Designing a minibinder against a rodent lipocalin-family protein

The target is a protein from the rodent family Cricetidae with a lipocalin/cytosolic fatty-acid binding domain.

Target sequence: TMVKFLLLALAFGLAHADDYAELQGKWETIAIAANNVDKIEKEGPMRLYVREIDCNDDCSEMGVTFYVNANNQCSKTKVIGYRQADGTYRTQFEGDNTFKPVHATPENIVFVTDNVDRDGRKTKLIYVVGKGQPLTSEQHEKLVEFAHEKNIPEENIHNVLATDTCPK

The binder is an 88-residue minibinder with this starting sequence: QRRERERERRERQRQEFRRAMASFRRRRAELQRQLDEAEAELARTGSAEAARRVRELEALLEALDEDQRHYILLAWDEDDLNNNNNNQ

Backbone model:
């Protein structure tokens, strides 16, 4: 921040491990939005209750640990996302996924995910993870506008934190 | 007194955000109207000028969408900071 005249050159300094450190740690899913809303309804295959994100040294491999709740049973899973040249991460879970953290602060991370399931059906999702508190009305308003820009209507945004009964 | 000033600041921020979103919507609607006109002209004439205008307007719409996304995410940063400071 002290070398404003070299922002392009010092942007490489801000692209250091600090961005990856902000992604790592304990996280809980707060809200999910999807254009195919059945994927995120109760017991839906993409209704993921996130618990932890970790990276290798340069975050070329991002581990995401989460529960899926089906038949009143929580199943713990970890997937590894492999970073692609365009900055998205790719993983296999309920089909093929690419995802990217588009917003990261100590309070929240927002992921945009594109899923293609085994039948070839494509779903765009937005995952908001946080520190165990629901979004404020202001944060929710931003999520609504962000989803609209991606052609996801407000009624397809689900607050899932209140239904997270899986182990913390 | 302090709580009253904070509520007023948050209300101003909400109003500012909503005004910005309304502005983006108006600007998008105008560019879309111009694009519709240019596409109709291209369909009617096939001219190189109409085709260039279409591409220009498509680029302007893409830039507007990027500006809106950037604005939303910066506003979300501010909300995150406010929530962290007023955690209850």
């Amino acid at each position: 921040t002290m070398v404003k005249f070299l922002l392009l050159a010092l942007a490489f300094g801000l692209a250091h491990a600090d961005d990856y450190a902000e992604l790592q740690g304990k996280w809980e899913t707060i809200a999910i939005a999807a254009n195919n809303v059945d994927k995120i309804e109760k017991e839906g295959p993409m209704r993921l209750y996130v618990r932890e994100i970790d990276c290798n040294d340069d975050c070329s491999e991002m581990g995401v640990t989460f529960y899926v709740n089906a038949n009143n049973q929580c199943s713990k899973t970890k997937v590894i996302g492999y970073r692609q040249a365009d900055g998205t991460y790719r993983t296999q879970f309920e089909g093929d996924n690419t995802f990217k953290p588009v917003h990261a602060t100590p309070e929240n991370i927002v992921f945009v995910t594109d899923n293609v399931d085994r039948d070839g059906r494509k779903t765009k999702l937005i995952y908001v993870v946080g520190k165990g508190q629901p979004l404020t009305s202001e944060q929710h308003e931003k999520l609504v506008e962000f989803a609209h820009e991606k052609n996801i209507p407000e009624e397809n945004i689900h607050n899932v934190l209140a239904t997270d009964t899986c182990p913390k | 007194q302090r709580r009253e000033r904070e509520r007023e600041r948050r209300e101003r921020q909400r109003q500012e955000f909503r005004r910005a979103m309304a502005s983006f919507r108006r600007r998008r609607a105008e560019l879309q109207r111009q694009l519709d006109e240019a596409e109709a002209e291209l369909a009617r004439t096939g001219s190189a000028e109409a085709a260039r205008r279409v591409r220009e307007l498509e680029a302007l719409l893409e830039a507007l969408d990027e500006d809106q996304r950037h604005y939303i995410l910066l506003a979300w940063d501010e909300d995150d900071l406010n929530n962290n400071n007023n955690n209850q």

The site comprises a target helix running through Glu138 to Lys150, the neighbouring strands bearing His103, Thr105, Val110 and Val128, and nearby loops. The binder's first helix lies against the charged side of the target helix, while its second reaches the strands and inserts Trp76 between the two. All structures and changes in binding described here are computed, and none has been checked by experiment. Each candidate is made from the best design so far, the working design, and compared with it. Replacements are always in the binder.

The first candidate changes arginine 14 to lysine, aspartate 65 to arginine, glutamine 68 to isoleucine and isoleucine 72 to glutamate. It is predicted to impair binding severely, and no reliable complex emerges. Ile72 had rested against the target's Lys142, Glu145 and Phe146, so a charge there may be costly, although the four effects cannot be separated.

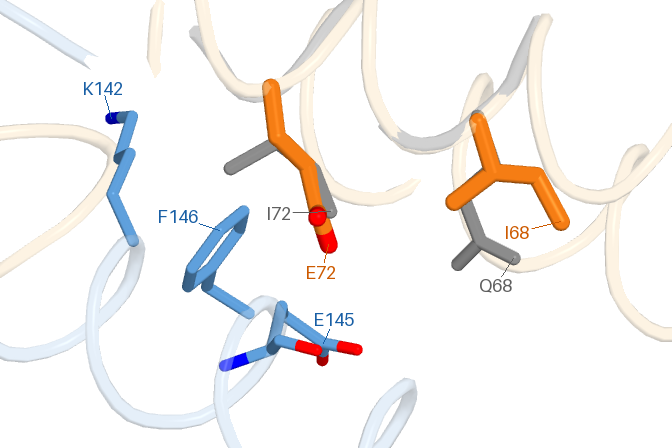
Isoleucine 72 to glutamate and glutamine 68 to isoleucine, overlaid on the earlier pose, with old side chains gray, new ones orange and target Lys142, Glu145 and Phe146 blue. Dashes in these pictures mark polar contacts in a single prediction; the text counts only contacts that most of the models share.

Changing arginine 69 to glutamate and histidine 70 to phenylalanine is predicted to improve binding. Arg69 formed a salt bridge with the target's Glu149. Glu69 pairs with its Lys150 instead and lies against Phe146, despite the like charge of Glu149 nearby. Position 70 makes no lasting contact in either form, so 69 is the likelier contributor. This becomes the working design.

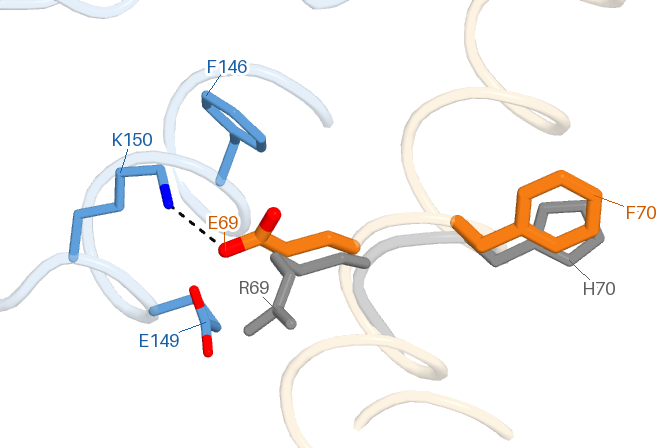
Arginine 69 to glutamate and histidine 70 to phenylalanine, with target Phe146, Glu149 and Lys150.

Next come arginine 18 to histidine, methionine 21 to phenylalanine, glutamate 69 to histidine and leucine 73 to glycine. The candidate is far inferior by the score and cannot be placed with confidence. It gives up the side chains that paired with the target's Glu141 and Lys150, and the leucine that covered Val102 and Phe146. Any of these losses could matter.

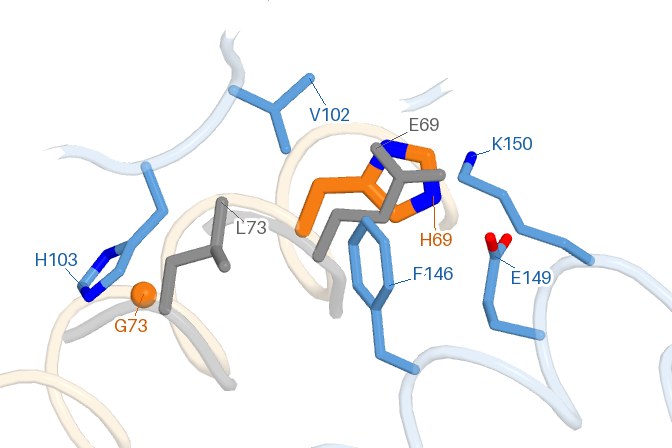
Glutamate 69 to histidine and leucine 73 to glycine, overlaid on the earlier pose near target Val102, Phe146 and Lys150.

Methionine 21 to tyrosine, glutamate 69 to lysine, alanine 75 to tryptophan and asparagine 83 to arginine are together predicted to impair binding greatly. Their position on the target is uncertain. Ala75 sat against the target's Lys142, where tryptophan may not fit, and Lys69 would face the like charge of Lys150.

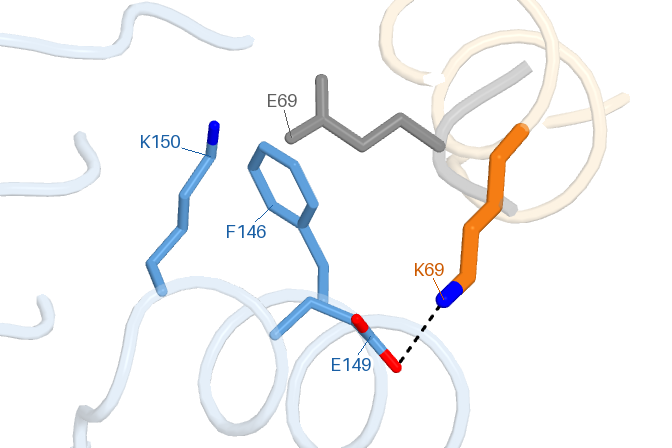
Glutamate 69 to lysine, with target Phe146, Glu149 and Lys150.

With phenylalanine 17 to leucine and asparagine 84 to aspartate, the candidate is much inferior by the score and has no dependable binding mode. The Phe17 ring had spanned the target's Glu141, Lys142 and Glu145, whose side chains offer nonpolar stems beneath their charged tips. Leucine may cover these less well, and Asp84 may repel the target's Glu107.

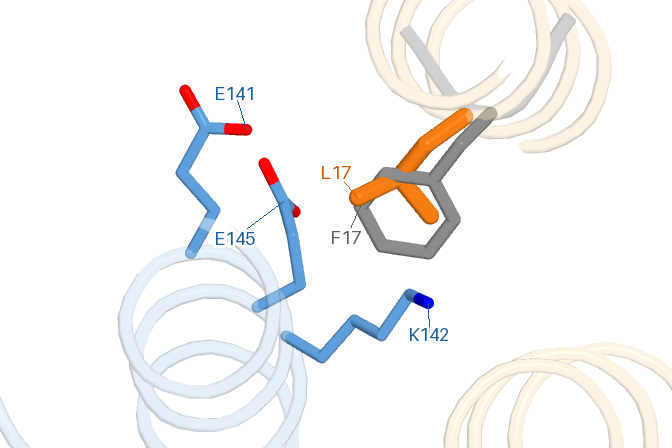
Phenylalanine 17 to leucine, with target Glu141, Lys142 and Glu145.

At the same positions, phenylalanine 17 to tryptophan and asparagine 84 to lysine are predicted to impair binding sharply. Trp17 keeps the ring's partners and adds a hydrogen bond to the target's Glu141, while Lys84 settles against Glu107. However, the binder's Arg18 loses its salt bridge with Glu141. The larger ring may disturb that pair, though the contacts hardly explain so large a drop.

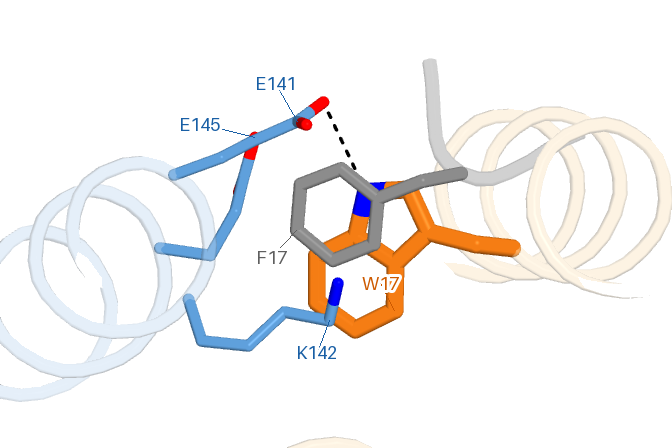
Phenylalanine 17 to tryptophan, with target Glu141, Lys142 and Glu145.

Aspartate 65 to glycine, on its own, is superior by the score. Asp65 pressed a negative charge against the target's Glu149, whereas glycine only grazes it. Relief of that repulsion probably outweighs glycine's usual cost in a helix. Gly65 joins the working design.

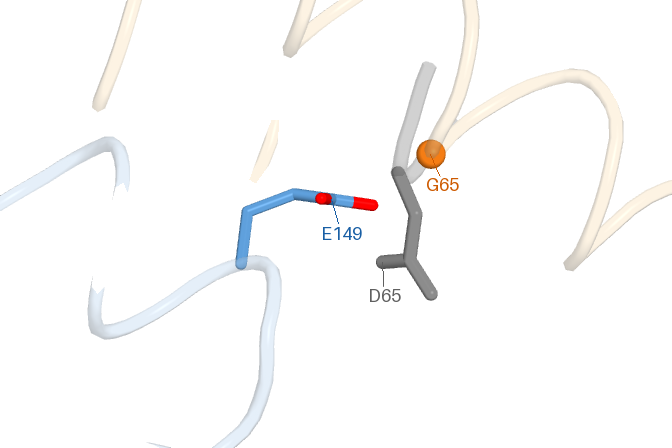
Aspartate 65 to glycine, with target Glu149.

The single replacement glutamate 69 to lysine is predicted to impair binding. Contact with the target's Phe146 survives, but the salt bridge with Lys150 gives way to two neighbouring positive charges. This suggests that Lys150 matters more than Glu149 in deciding which charge suits the position.

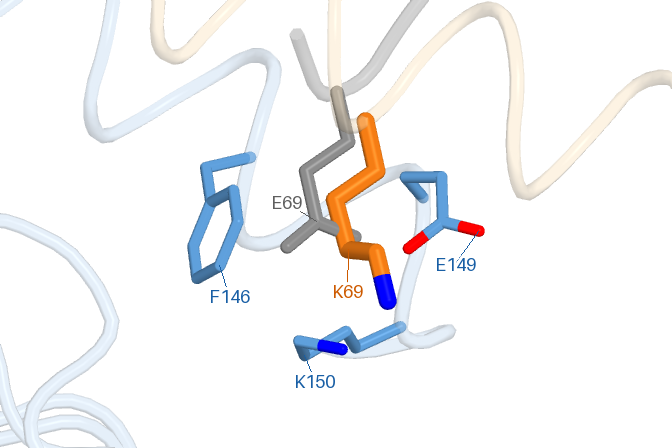
Glutamate 69 to lysine, beside target Phe146, Glu149 and Lys150.

Glutamate 49 to alanine leaves predicted binding essentially unchanged. Neither side chain, in the second helix, has a persistent contact with the target. Glu49 is kept.

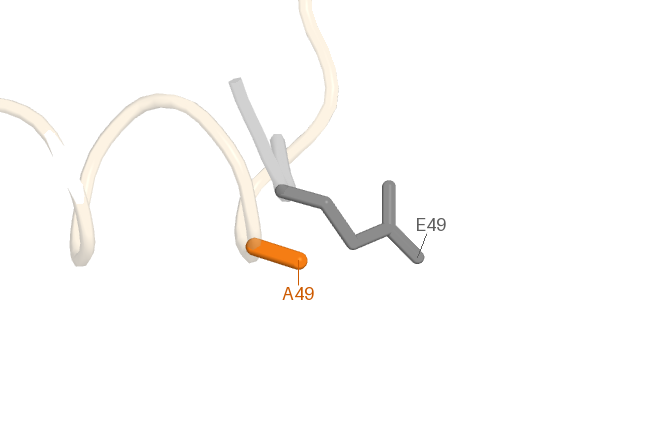
Glutamate 49 to alanine, with no target residue near enough to draw.

Another candidate combines phenylalanine 70 to histidine, aspartate 77 to arginine, asparagine 83 to glutamine and asparagine 84 to arginine. It is predicted to improve binding. Asp77 had come to only brush the target's His103 and Thr105; Arg77 lies against both and hydrogen-bonds to the Ala104 backbone. Gln83 trades a hydrogen bond with Glu107 for bonds with Gln133 and Gln139. Arg84 turns a simple contact with Glu107 into a salt bridge and also meets Pro106.

The binder's Asn87 gains a hydrogen bond to Gln133, while restoring His70 removes a contact Phe70 had developed with the target's Leu7. Longer polar side chains seem to reach this edge of the site better, but none can take sole credit. All four replacements enter the working design.

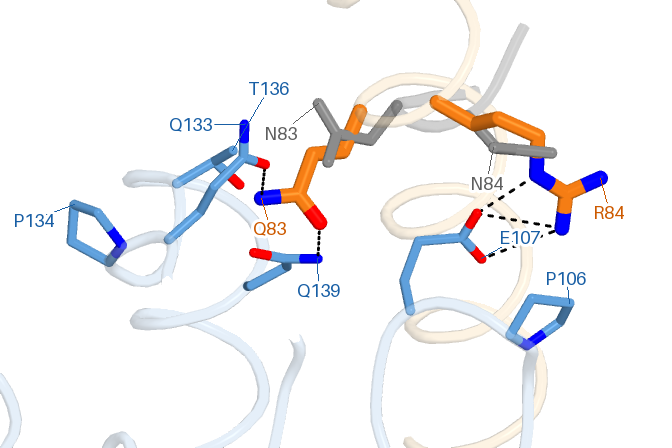
Asparagine 83 to glutamine and asparagine 84 to arginine, with target Pro106, Glu107, Gln133 and Gln139.

Phenylalanine 17 to lysine, glutamate 66 to arginine, glutamine 68 to glutamate and leucine 74 to proline give a candidate far inferior by the score. No trustworthy complex is modelled. Positions 66, 68 and 74 had little or no contact, but proline could break the second helix, and Lys17 removes the ring that lay across the target helix.

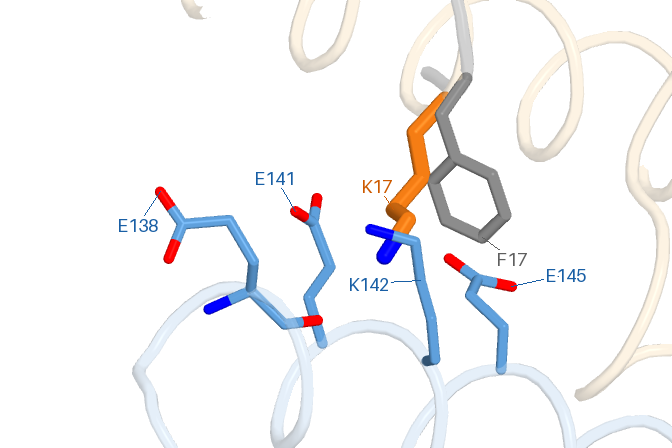
Phenylalanine 17 to lysine, overlaid on the earlier pose near target Glu141, Lys142 and Glu145.

Methionine 21 to proline is predicted to impair binding heavily. Met21 leaned on the target's Glu145, which proline scarcely reaches. The binder's Phe17 and Arg25 also lose their hold on Glu145, and Arg18 packs no longer against Glu141. Extra contacts at position 69 do not compensate. Proline lacks the backbone hydrogen that a helix needs, so the spreading losses suggest a distorted first helix.

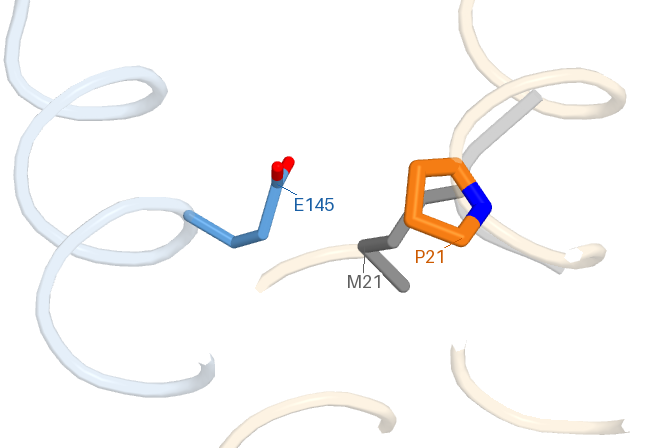
Methionine 21 to proline, with target Glu145.

Arginine 25 to tyrosine with glutamate 69 to valine is about level by the score. Tyr25 exchanges a salt bridge with the target's Glu145 for a hydrogen bond and packing. Valine loses the Lys150 pairing, but rests on Phe146 and Glu149 without repulsion. Neither salt bridge appears indispensable, although the two effects could offset each other. The working design stays as it is.

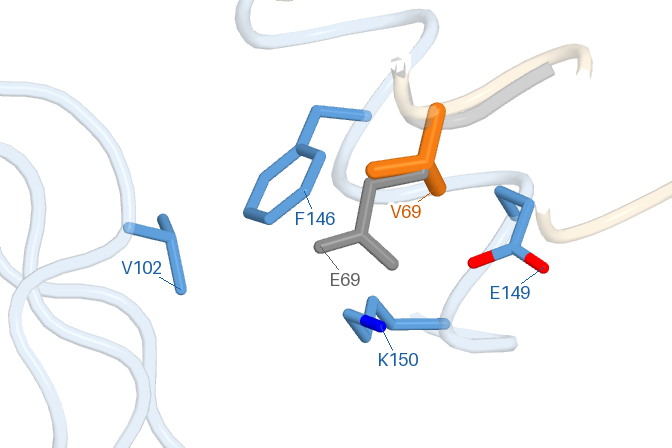
Glutamate 69 to valine, with target Phe146, Glu149 and Lys150.

Tyrosine 71 to tryptophan makes no appreciable difference to predicted binding. Neither ring engages the target consistently, so the added bulk apparently has nothing to grip. Tyr71 remains.

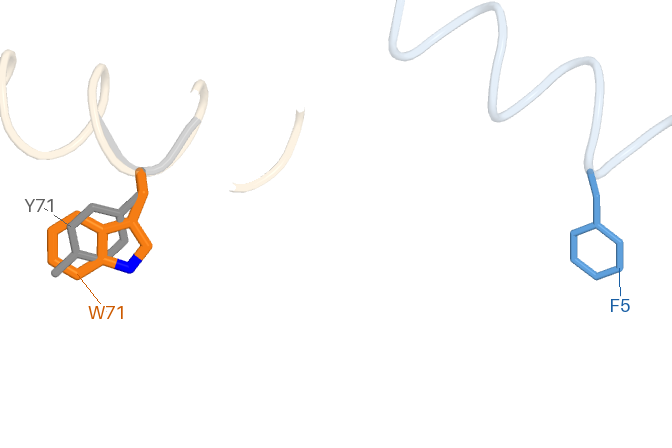
Tyrosine 71 to tryptophan, with target Phe5.

A large impairment of binding is predicted for phenylalanine 17 to tyrosine, arginine 18 to isoleucine, leucine 73 to alanine and aspartate 80 to threonine together. Positions 17 and 18 both leave the target's Glu141, and the binder's Arg14 switches its salt bridge there from Glu138. Ala73 touches His103 instead of Val102 and Phe146. Thr80 loses the aspartate's hydrogen bonds to His103, Thr105 and Gln139. Trp76 gains contacts, but these seem unable to offset losses on both helices.

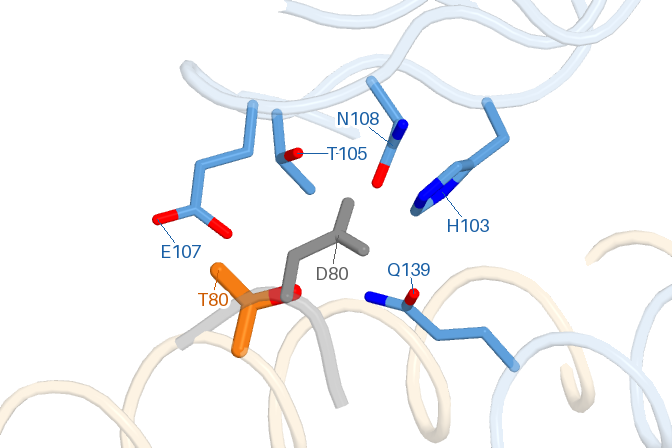
Aspartate 80 to threonine, with target His103, Thr105, Glu107 and Gln139.

Aspartate 80 to leucine alone is inferior by the score. Leucine fits against the target's His103, Thr105 and Asn108 and removes a like charge near Glu107, but its side chain cannot hydrogen-bond. The binder's Asp79 and Gln83 also lose contacts. This polar pocket appears to value hydrogen bonds above nonpolar packing.

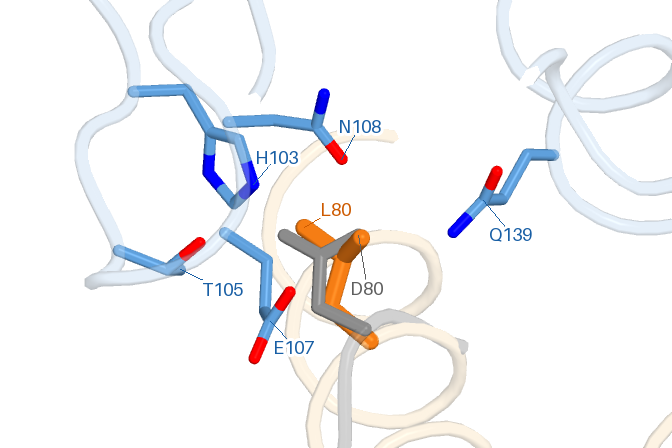
Aspartate 80 to leucine, with target His103, Thr105, Asn108 and Gln139.

Phenylalanine 17 to glutamine and arginine 18 to histidine are predicted to impair binding. Gln17 hydrogen-bonds to the target's Lys142 but gives up the ring's broad packing. His18 still meets Glu141, with a hydrogen bond in place of the salt bridge. Both exchanges plausibly contribute.

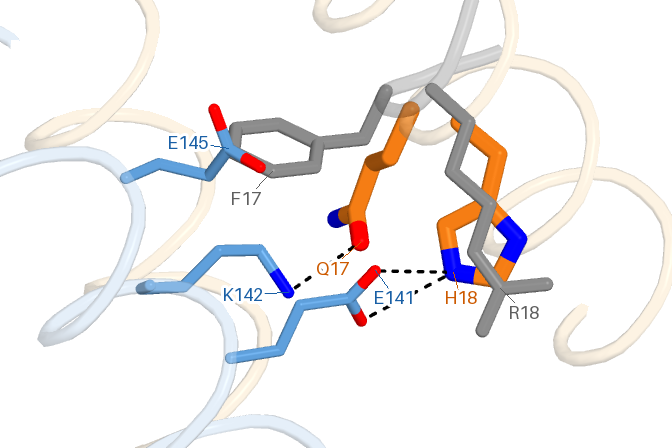
Phenylalanine 17 to glutamine and arginine 18 to histidine, with target Glu141, Lys142 and Glu145.

The best design overall carries Gly65, Glu69, Arg77, Gln83 and Arg84. It is far superior to the start by the score, and its interface is predicted with confidence.

Final sequence: QRRERERERRERQRQEFRRAMASFRRRRAELQRQLDEAEAELARTGSAEAARRVRELEALLEALGEDQEHYILLAWREDDLNQRNNNQ

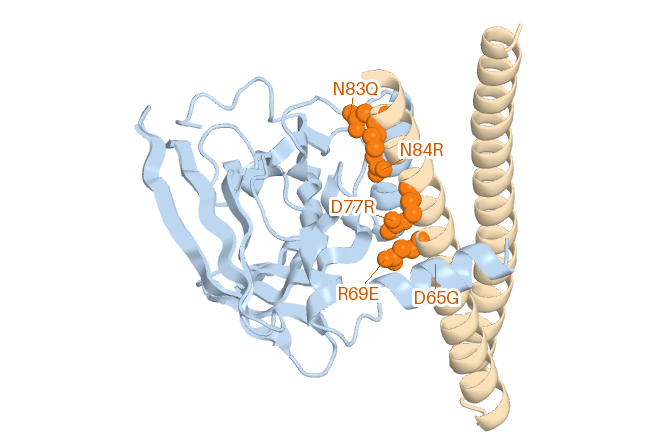
The final complex, with the target pale blue, the binder pale orange and side chains that differ from the start as orange spheres.

Against this target, the predictions favor unbroken helices with a nonpolar centre. The binder's Ile72 and Leu73 cover the target's Phe146, and Trp76 nestles against Val110, Val128 and Leu143, though none is tested alone. Phenylalanine is the preferred residue at 17: every candidate replacing it fares worse, always with other changes present. Around it, arginines at 14, 18 and 25 match the target's glutamates, and Met21 supplies packing.

Along the second helix, the predictions favor no negative charge at 65, glutamate or possibly valine at 69, and aspartate at 79 opposite the target's Lys142. Position 80 needs a hydrogen-bonding side chain like aspartate, and long polar residues at 77, 83 and 84 are favored as a group. They argue against proline within the binding helices, lysine at 69 and nonpolar replacement of Asp80, and show nothing gained from the changes at 49 and 71.